# Side-chain swaps in a nanobody against a hotdog fold thioesterase

The target is a hotdog fold thioesterase from Bacteroidota.

Target sequence: MTKEEKLAHFNAISTNTLMETLEIKYIDFGEDWVKASMPVNSRVHQPVGLLHGGATVALCESLGSGASMMFVDDPDKYVAVGIEISANHVRSITKGMVYCTGKIIHKGRSTHLWEMKVEDENGKLISFCKMTNMIVPRASKQK

Starting nanobody, numbered sequentially along the chain: QVQLQESGGGLVQAGGSLRLSCAASGNIDSLYYVGWYRQAPGKEREFVAAILDNGRTAYADSVKGRFTISRDNAKNTVYLQMNSLKPEDTAVYYCASSLGRYWGQGTQVTVSS

The two are predicted to dock like this:
């Protein structure tokens, strides 16, 4: 798949999910990294008008959980499921855009480890995140 | 390991309809994503439509309302129903699955004015 095909795929599956609600978009793919954006407005503010740290974590979770599927040996049999995410929020922001760049730093058979930087439009660090996905068998169709 | 075979392409007049089929060698409902892509002469391959393992569908803006993707698990086949065809839909249509790990050989669709 080309970069453009990957973007179309991952953004298409975001409809009617939390990613659509927060307007999270995949915007770039590299060999071992991925980038997504999220606008900062009242939909993601905390009570005093700053970007909610939980919304930043939702951006990171969404990026890593989706993008891990590109590194699973057999995406027909296995799915990536987030099991841990931690974040340090080091700068506040009230408006504009934030960009999460995630790099996969461990591609195990059973686990993927992601390192993520969330930056503003000027490249200033907003948050640093680490995320672990577990690679588990797909649930069978029982419903 | 998975083989995909497209069929149903051909020549059709503008405004007409075609149904493309993508037959899989394995169990089609076990494939994570099945999608249709197309490539016109001198252009890059572009996304057309996809069906997810949970049955949700997605479409490129240029085909929304005209094309419908569906899956028949009993026949191990994904379909692309193409209605209100335009000359701009002329391309080779490819079926792909598993995040682009498997591709069919393509089927030609030609829409004449």
């Amino acid at each position: 798949m080309t970069k453009e095909e990957k973007l179309a795929h991952f953004n298409a599956i975001s409809t009617n999910t939390l990613m659509e609600t927060l307007e999270i978009k995949y915007i770039d793919f590299g060999e071992d990294w991925v980038k997504a954006s999220m606008p900062v407005n009242s939909r993601v503010h905390q009570p005093v008008g700053l970007l909610h740290g939980g919304a930043t974590v939702a951006l990171c979770e969404s990026l890593g959980s989706g993008a891990s599927m590109m590194f699973v040996d057999d995406p027909d049999k296995y799915v990536a499921v987030g099991i841990e995410i931690s974040a340090n929020h080091v700068r506040s922001i009230t408006k504009g855009m934030v960009y999460c760049t995630g790099k996969i730093i461990h591609k195990g058979r059973s686990t993927h480890l992601w390192e993520m930087k969330v930056e503003d439009e000027n490249g200033k660090l907003i948050s640093f995140c680490k995320m672990t996905n577990m690679i588990v068998p797909r649930a069978s169709k029982q419903k | 390991q998975v083989q995909l075979q497209e069929s149903g392409g051909g020549l059709v007049q503008a405004g007409g309809s075609l149904r493309l089929s993508c037959a899989a060698s394995g169990n089609i409902d076990s494939l994570y994503y099945v999608g249709w892509y197309r490539q016109a002469p001198g252009k890059e391959r572009e996304f057309v439509a996809a069906i997810l393992d949970n049955g949700r569908t997605a479409y490129a803006d240029s085909v929304k309302g005209r094309f419908t993707i569906s899956r028949d698990n009993a026949k191990n086949t994904v379909y692309l129903q193409m209605n209100s065809l335009k000359p701009e839909d002329t391309a080779v249509y490819y079926c792909a699955s598993s995040l682009g790990r498997y591709w069919g050989q393509g089927t030609q669709v030609t829409v004449s004015s």

All structures and binding outcomes here are predictions from modelled complexes, with nothing measured.

## Round 1

Problem: Does the binder swap L31I improve predicted binding to the target?

Solution: No, predicted binding is neither better nor worse. In CDR1, leucine and isoleucine both only graze target D76, so rearranging this hydrophobic side chain probably matters little. Binder Y32 loses its packing against target M69 and P75 at no evident cost. The starting design remains the baseline.

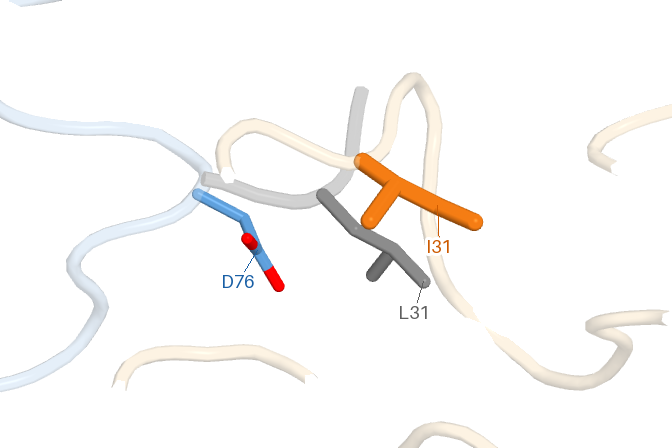
L31I beside target D76, with the old side chain in gray, the new one in orange and the target's residues in blue. Dashes in these pictures mark polar contacts in a single prediction; the text goes by what most predictions agree on, which may be fewer bonds.

## Round 2

Problem: Does S30M reduce the binder's predicted affinity?

Solution: No, it leaves it about as is. Like serine, methionine at this CDR1 position only brushes target D76. Elsewhere, binder R101 gains packing against target D73, while binder Y32 loses its packing with target M69 and P75, and binder D53 its salt bridge to target R138. The baseline stands.

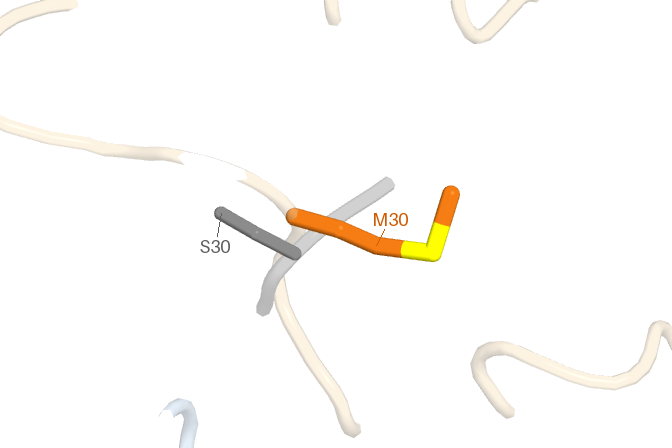
S30M, with no target residue near enough to be drawn.

## Round 3

Problem: How does the L31N variant compare with the baseline in predicted affinity?

Solution: It falls short. Asparagine makes the same marginal contact with target D76 as leucine. Binder S30 gains a hydrogen bond to that residue's backbone, but binder Y32 stops packing against target P75. A polar amide may support CDR1 less well than a hydrophobic side chain, and leucine stays.

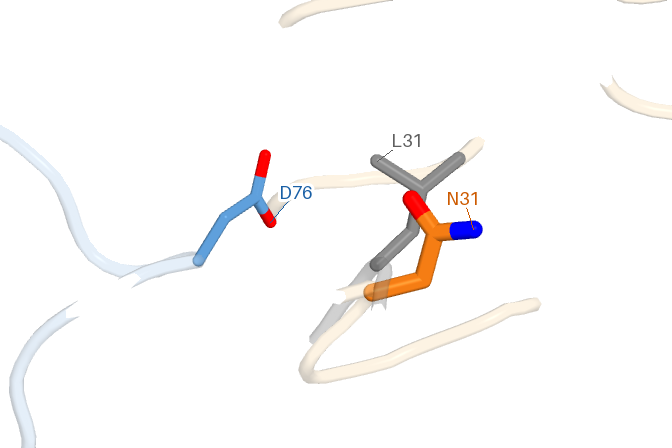
L31N beside target D76.

## Round 4

Problem: Does Y33A represent an improvement in predicted binding?

Solution: Yes, an improvement. The CDR1 tyrosine rests against H9 and I13 on a target helix, whereas alanine scarcely reaches H9. Since the design gains while giving up contact, the ring may be too bulky to sit comfortably against this helix. Y33A joins the baseline.

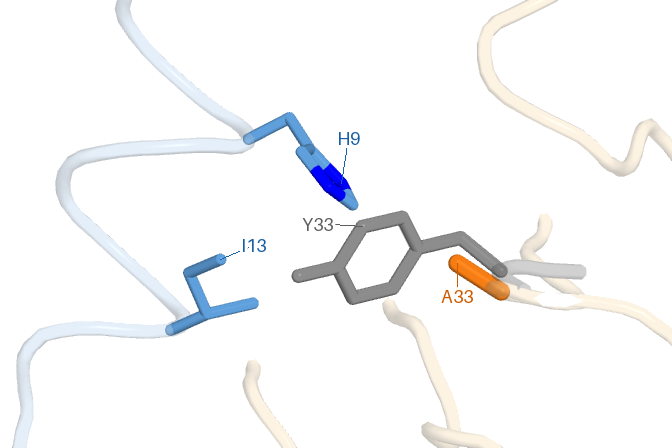
Y33A with target H9 and I13.

## Round 5

Problem: Does L31Y reduce the binder's predicted affinity?

Solution: Yes, it reduces it. Tyrosine presses against target D76, which leucine only skims, and binder R101 gains contact with target D74. Covering a carboxylate without a compensating hydrogen bond can cost it favorable hydration, which may outweigh the extra packing. The swap is dropped.

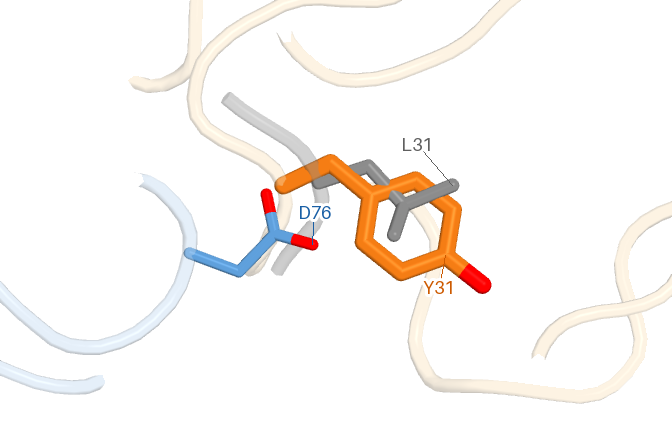
L31Y beside target D76.

## Round 6

Problem: How does L99F compare with the baseline in modelled affinity?

Solution: It falls short. In CDR3, leucine nestles against target M69, M70 and P75. Phenylalanine keeps M69 and P75, loses M70 and reaches target H9 and F10. Binder S30 also gains a backbone hydrogen bond to target R138, and binder R101 a salt bridge to target D76. Despite these additions, the rigid ring perhaps fits this largely hydrophobic patch less well. Leucine stays.

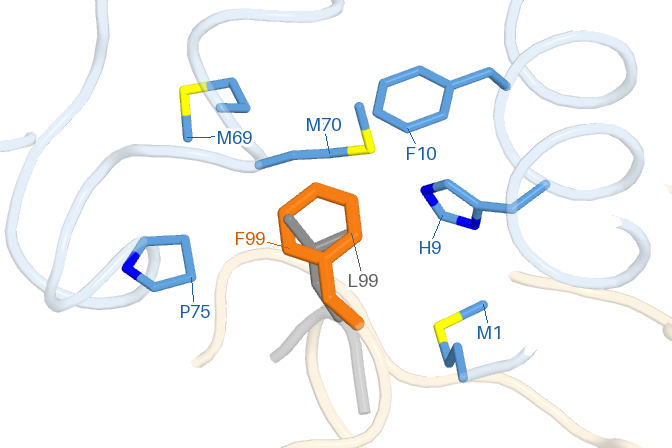
L99F among target M1, H9, F10, M69, M70 and P75.

## Round 7

Problem: Is A33V an improvement in predicted binding?

Solution: No, it is predicted to be neither better nor worse. Valine packs against target H9, which alanine hardly meets, without evident benefit. The position seems to have room for a small branched side chain, consistent with bulk being tyrosine's drawback. The baseline keeps alanine.

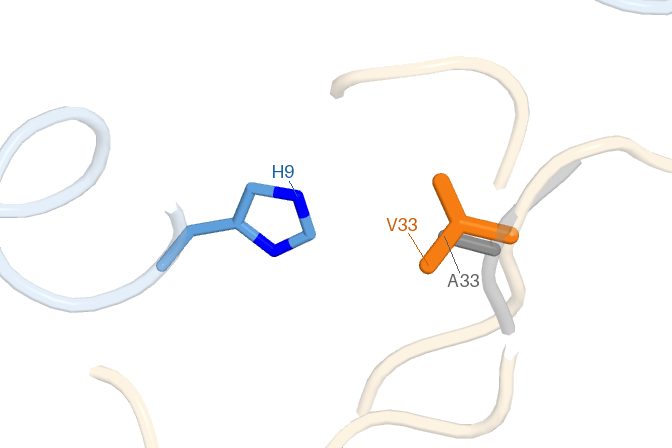
A33V beside target H9.

## Round 8

Problem: Does R56N lower the binder's expected affinity?

Solution: Yes, by a large margin. The CDR2 arginine hydrogen-bonds to the backbone of target I13 and T15, while asparagine holds no lasting contact with the target. Binder L99 also loses its packing against target P75. Asparagine can donate hydrogen bonds too, but is probably too short to span this gap. Arginine stays.

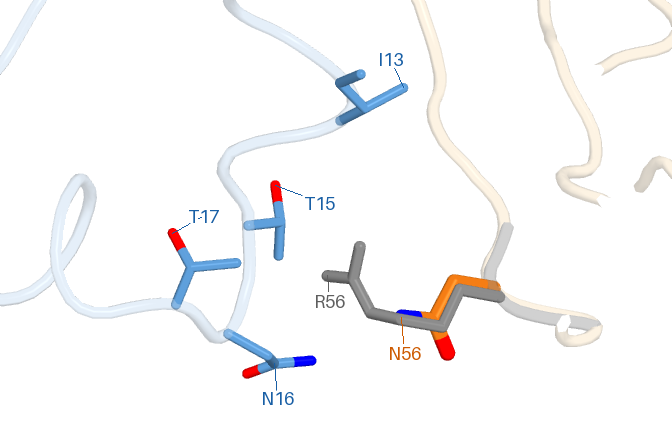
R56N with target I13, T15, N16 and T17.

## Round 9

Problem: Where does L99I stand against the baseline in predicted affinity?

Solution: It falls below it. Isoleucine trades leucine's contacts with target M69, M70 and P75 for target M1 and F10, while binder R101 gains packing against target D74. The two side chains are isomers, so shape is the likely cause: branching next to the backbone may steer isoleucine away from leucine's patch. The baseline is unchanged.

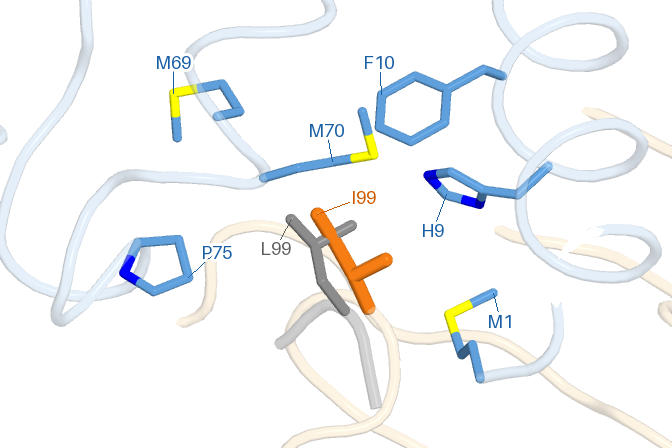
L99I among target M1, H9, F10, M69, M70 and P75.

## Round 10

Problem: Does A58G improve predicted binding?

Solution: Yes, it does. The CDR2 alanine sits against target A12 and I13, which glycine only grazes. Binder R56 exchanges its hydrogen bond to the target I13 backbone for packing against that residue, and binder L99 and R101 gain contacts with target F10 and D74, respectively. Removing the methyl group may give the binder room or flexibility to settle against the helix. A58G joins Y33A in the baseline.

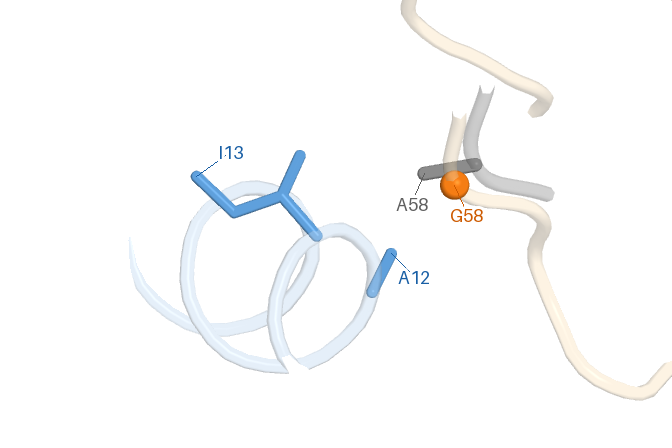
A58G with target A12 and I13.

## Round 11

Problem: Does T57H reduce predicted affinity?

Solution: No, it leaves it much the same. The CDR2 threonine lightly touches target A12, I13 and T15, and histidine just A12 and T15, so neither seems to contribute much. Binder L99 shifts from target F10 to H9, while binder Y37 and R101 lose packing against target M1 and D74, respectively. Threonine stays.

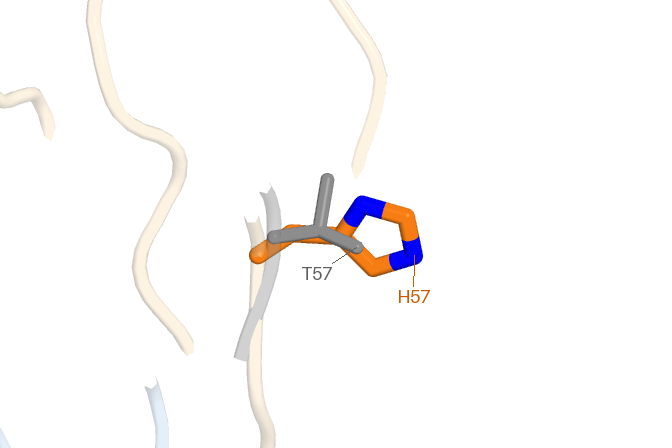
T57H, with no target residue near enough to be drawn.

## Round 12

Problem: How does R56F compare with the baseline in computed affinity?

Solution: It falls short. Arginine lies against target I13 and hydrogen-bonds to the backbone of target T15, whereas phenylalanine merely brushes target T17. Binder R101 also loses packing against target D74. Taken with R56N, this suggests that the position needs both reach and a hydrogen-bond donor. Arginine is retained.

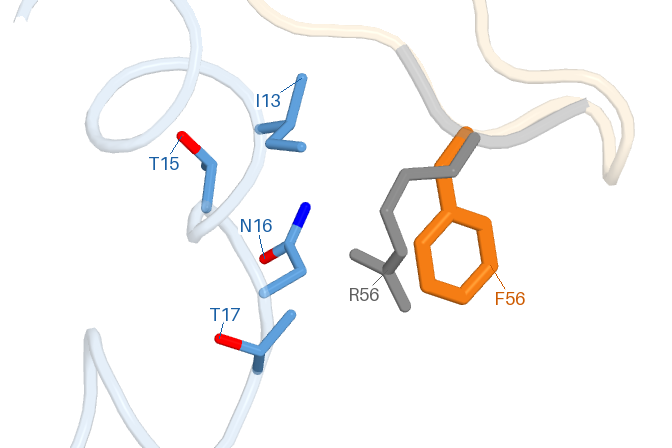
R56F with target I13, T15, N16 and T17.

## Round 13

Problem: Does S30H represent an improvement in modelled binding?

Solution: No, it is neither better nor worse. Serine skims target D76, and histidine adds only a faint contact with target R138, as might be expected at the interface's edge. Binder L99 moves from target F10 to H9, and binder Y37 and R101 again lose packing against target M1 and D74. The baseline stands.

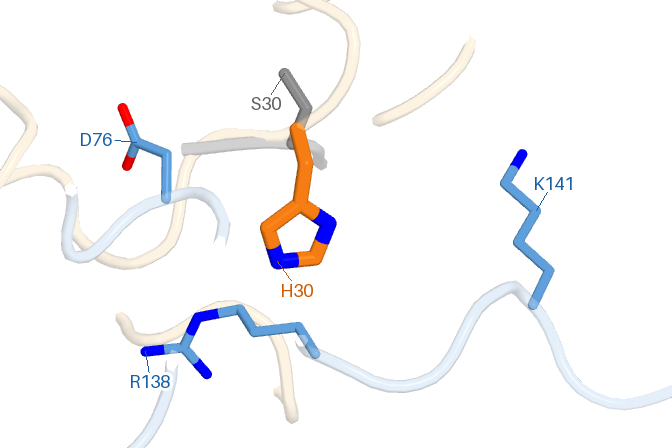
S30H with target D76, R138 and K141.

## Round 14

Problem: Does L31F weaken predicted binding?

Solution: No, it leaves it about as is. Leucine grazes target D76, and phenylalanine grazes both D76 and R138, while binder L99 trades target P75 for H9. Tyrosine's poorer showing may therefore stem from its hydroxyl, although that swap is judged on an earlier baseline. Leucine stays.

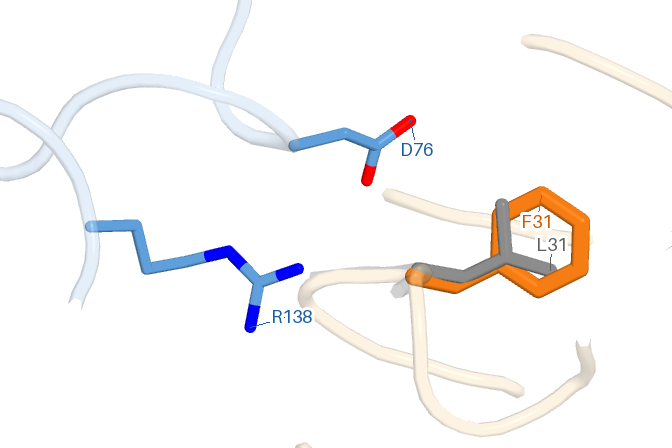
L31F with target D76 and R138.

## Round 15

Problem: How does S30R compare with the baseline in predicted affinity?

Solution: It matches it closely. Arginine keeps serine's glancing contact with target D76 and adds another with target Q142, but forms no salt bridge, which may be why its charge brings no gain. Binder R101 shifts its packing from target D74 to P75, and binder Y37 loses its packing against target M1. Serine stays.

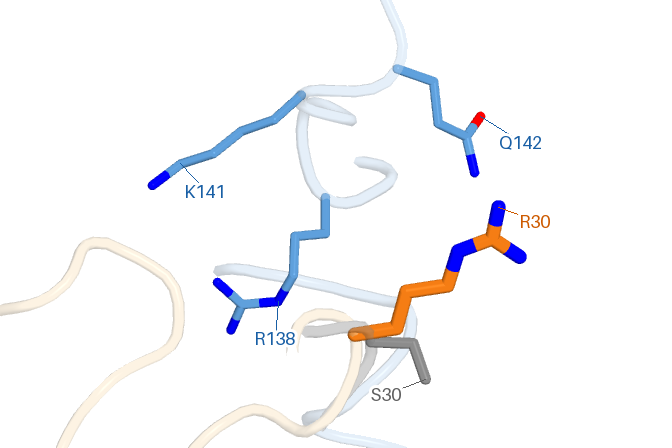
S30R with target R138, K141 and Q142.

## What this target wants from a binder

The best design carries Y33A and A58G and is predicted to bind far better than the starting nanobody.

Final sequence: QVQLQESGGGLVQAGGSLRLSCAASGNIDSLYAVGWYRQAPGKEREFVAAILDNGRTGYADSVKGRFTISRDNAKNTVYLQMNSLKPEDTAVYYCASSLGRYWGQGTQVTVSS

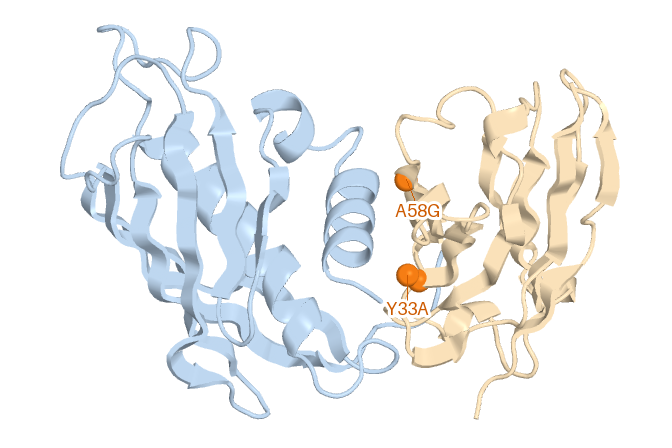
The final complex, with the target in pale blue, the binder in pale orange and the Y33A and A58G positions as orange spheres.

The final interface is modelled with confidence, and the predictions favor keeping two binder residues in particular. R56 supplies a long hydrogen-bond donor that reaches the target T15 backbone while lying against target I13. L99 supplies a hydrophobic side chain against target F10 and P75, and neither isoleucine nor phenylalanine replaces it well.

Other contacts are modelled but untested by swaps. Binder R45, D53 and R101 form salt bridges with target E5, R138 and D74, respectively. Binder Y32 and S98 hydrogen-bond to target D76, with Y32 also covering target M69 and P75. Binder Y37, F47 and L52 line the target helix from E5 to I13.

Facing that helix, the predictions favor small binder residues: alanine or valine at 33 and glycine at 58. They favor a nonpolar side chain at 31 and are indifferent to the swaps tried at 30 and 57. They argue against tyrosine at 33, asparagine or tyrosine at 31, and a short or nonpolar residue at 56. Added contact alone is a poor guide to predicted affinity here, since both retained swaps remove side-chain atoms.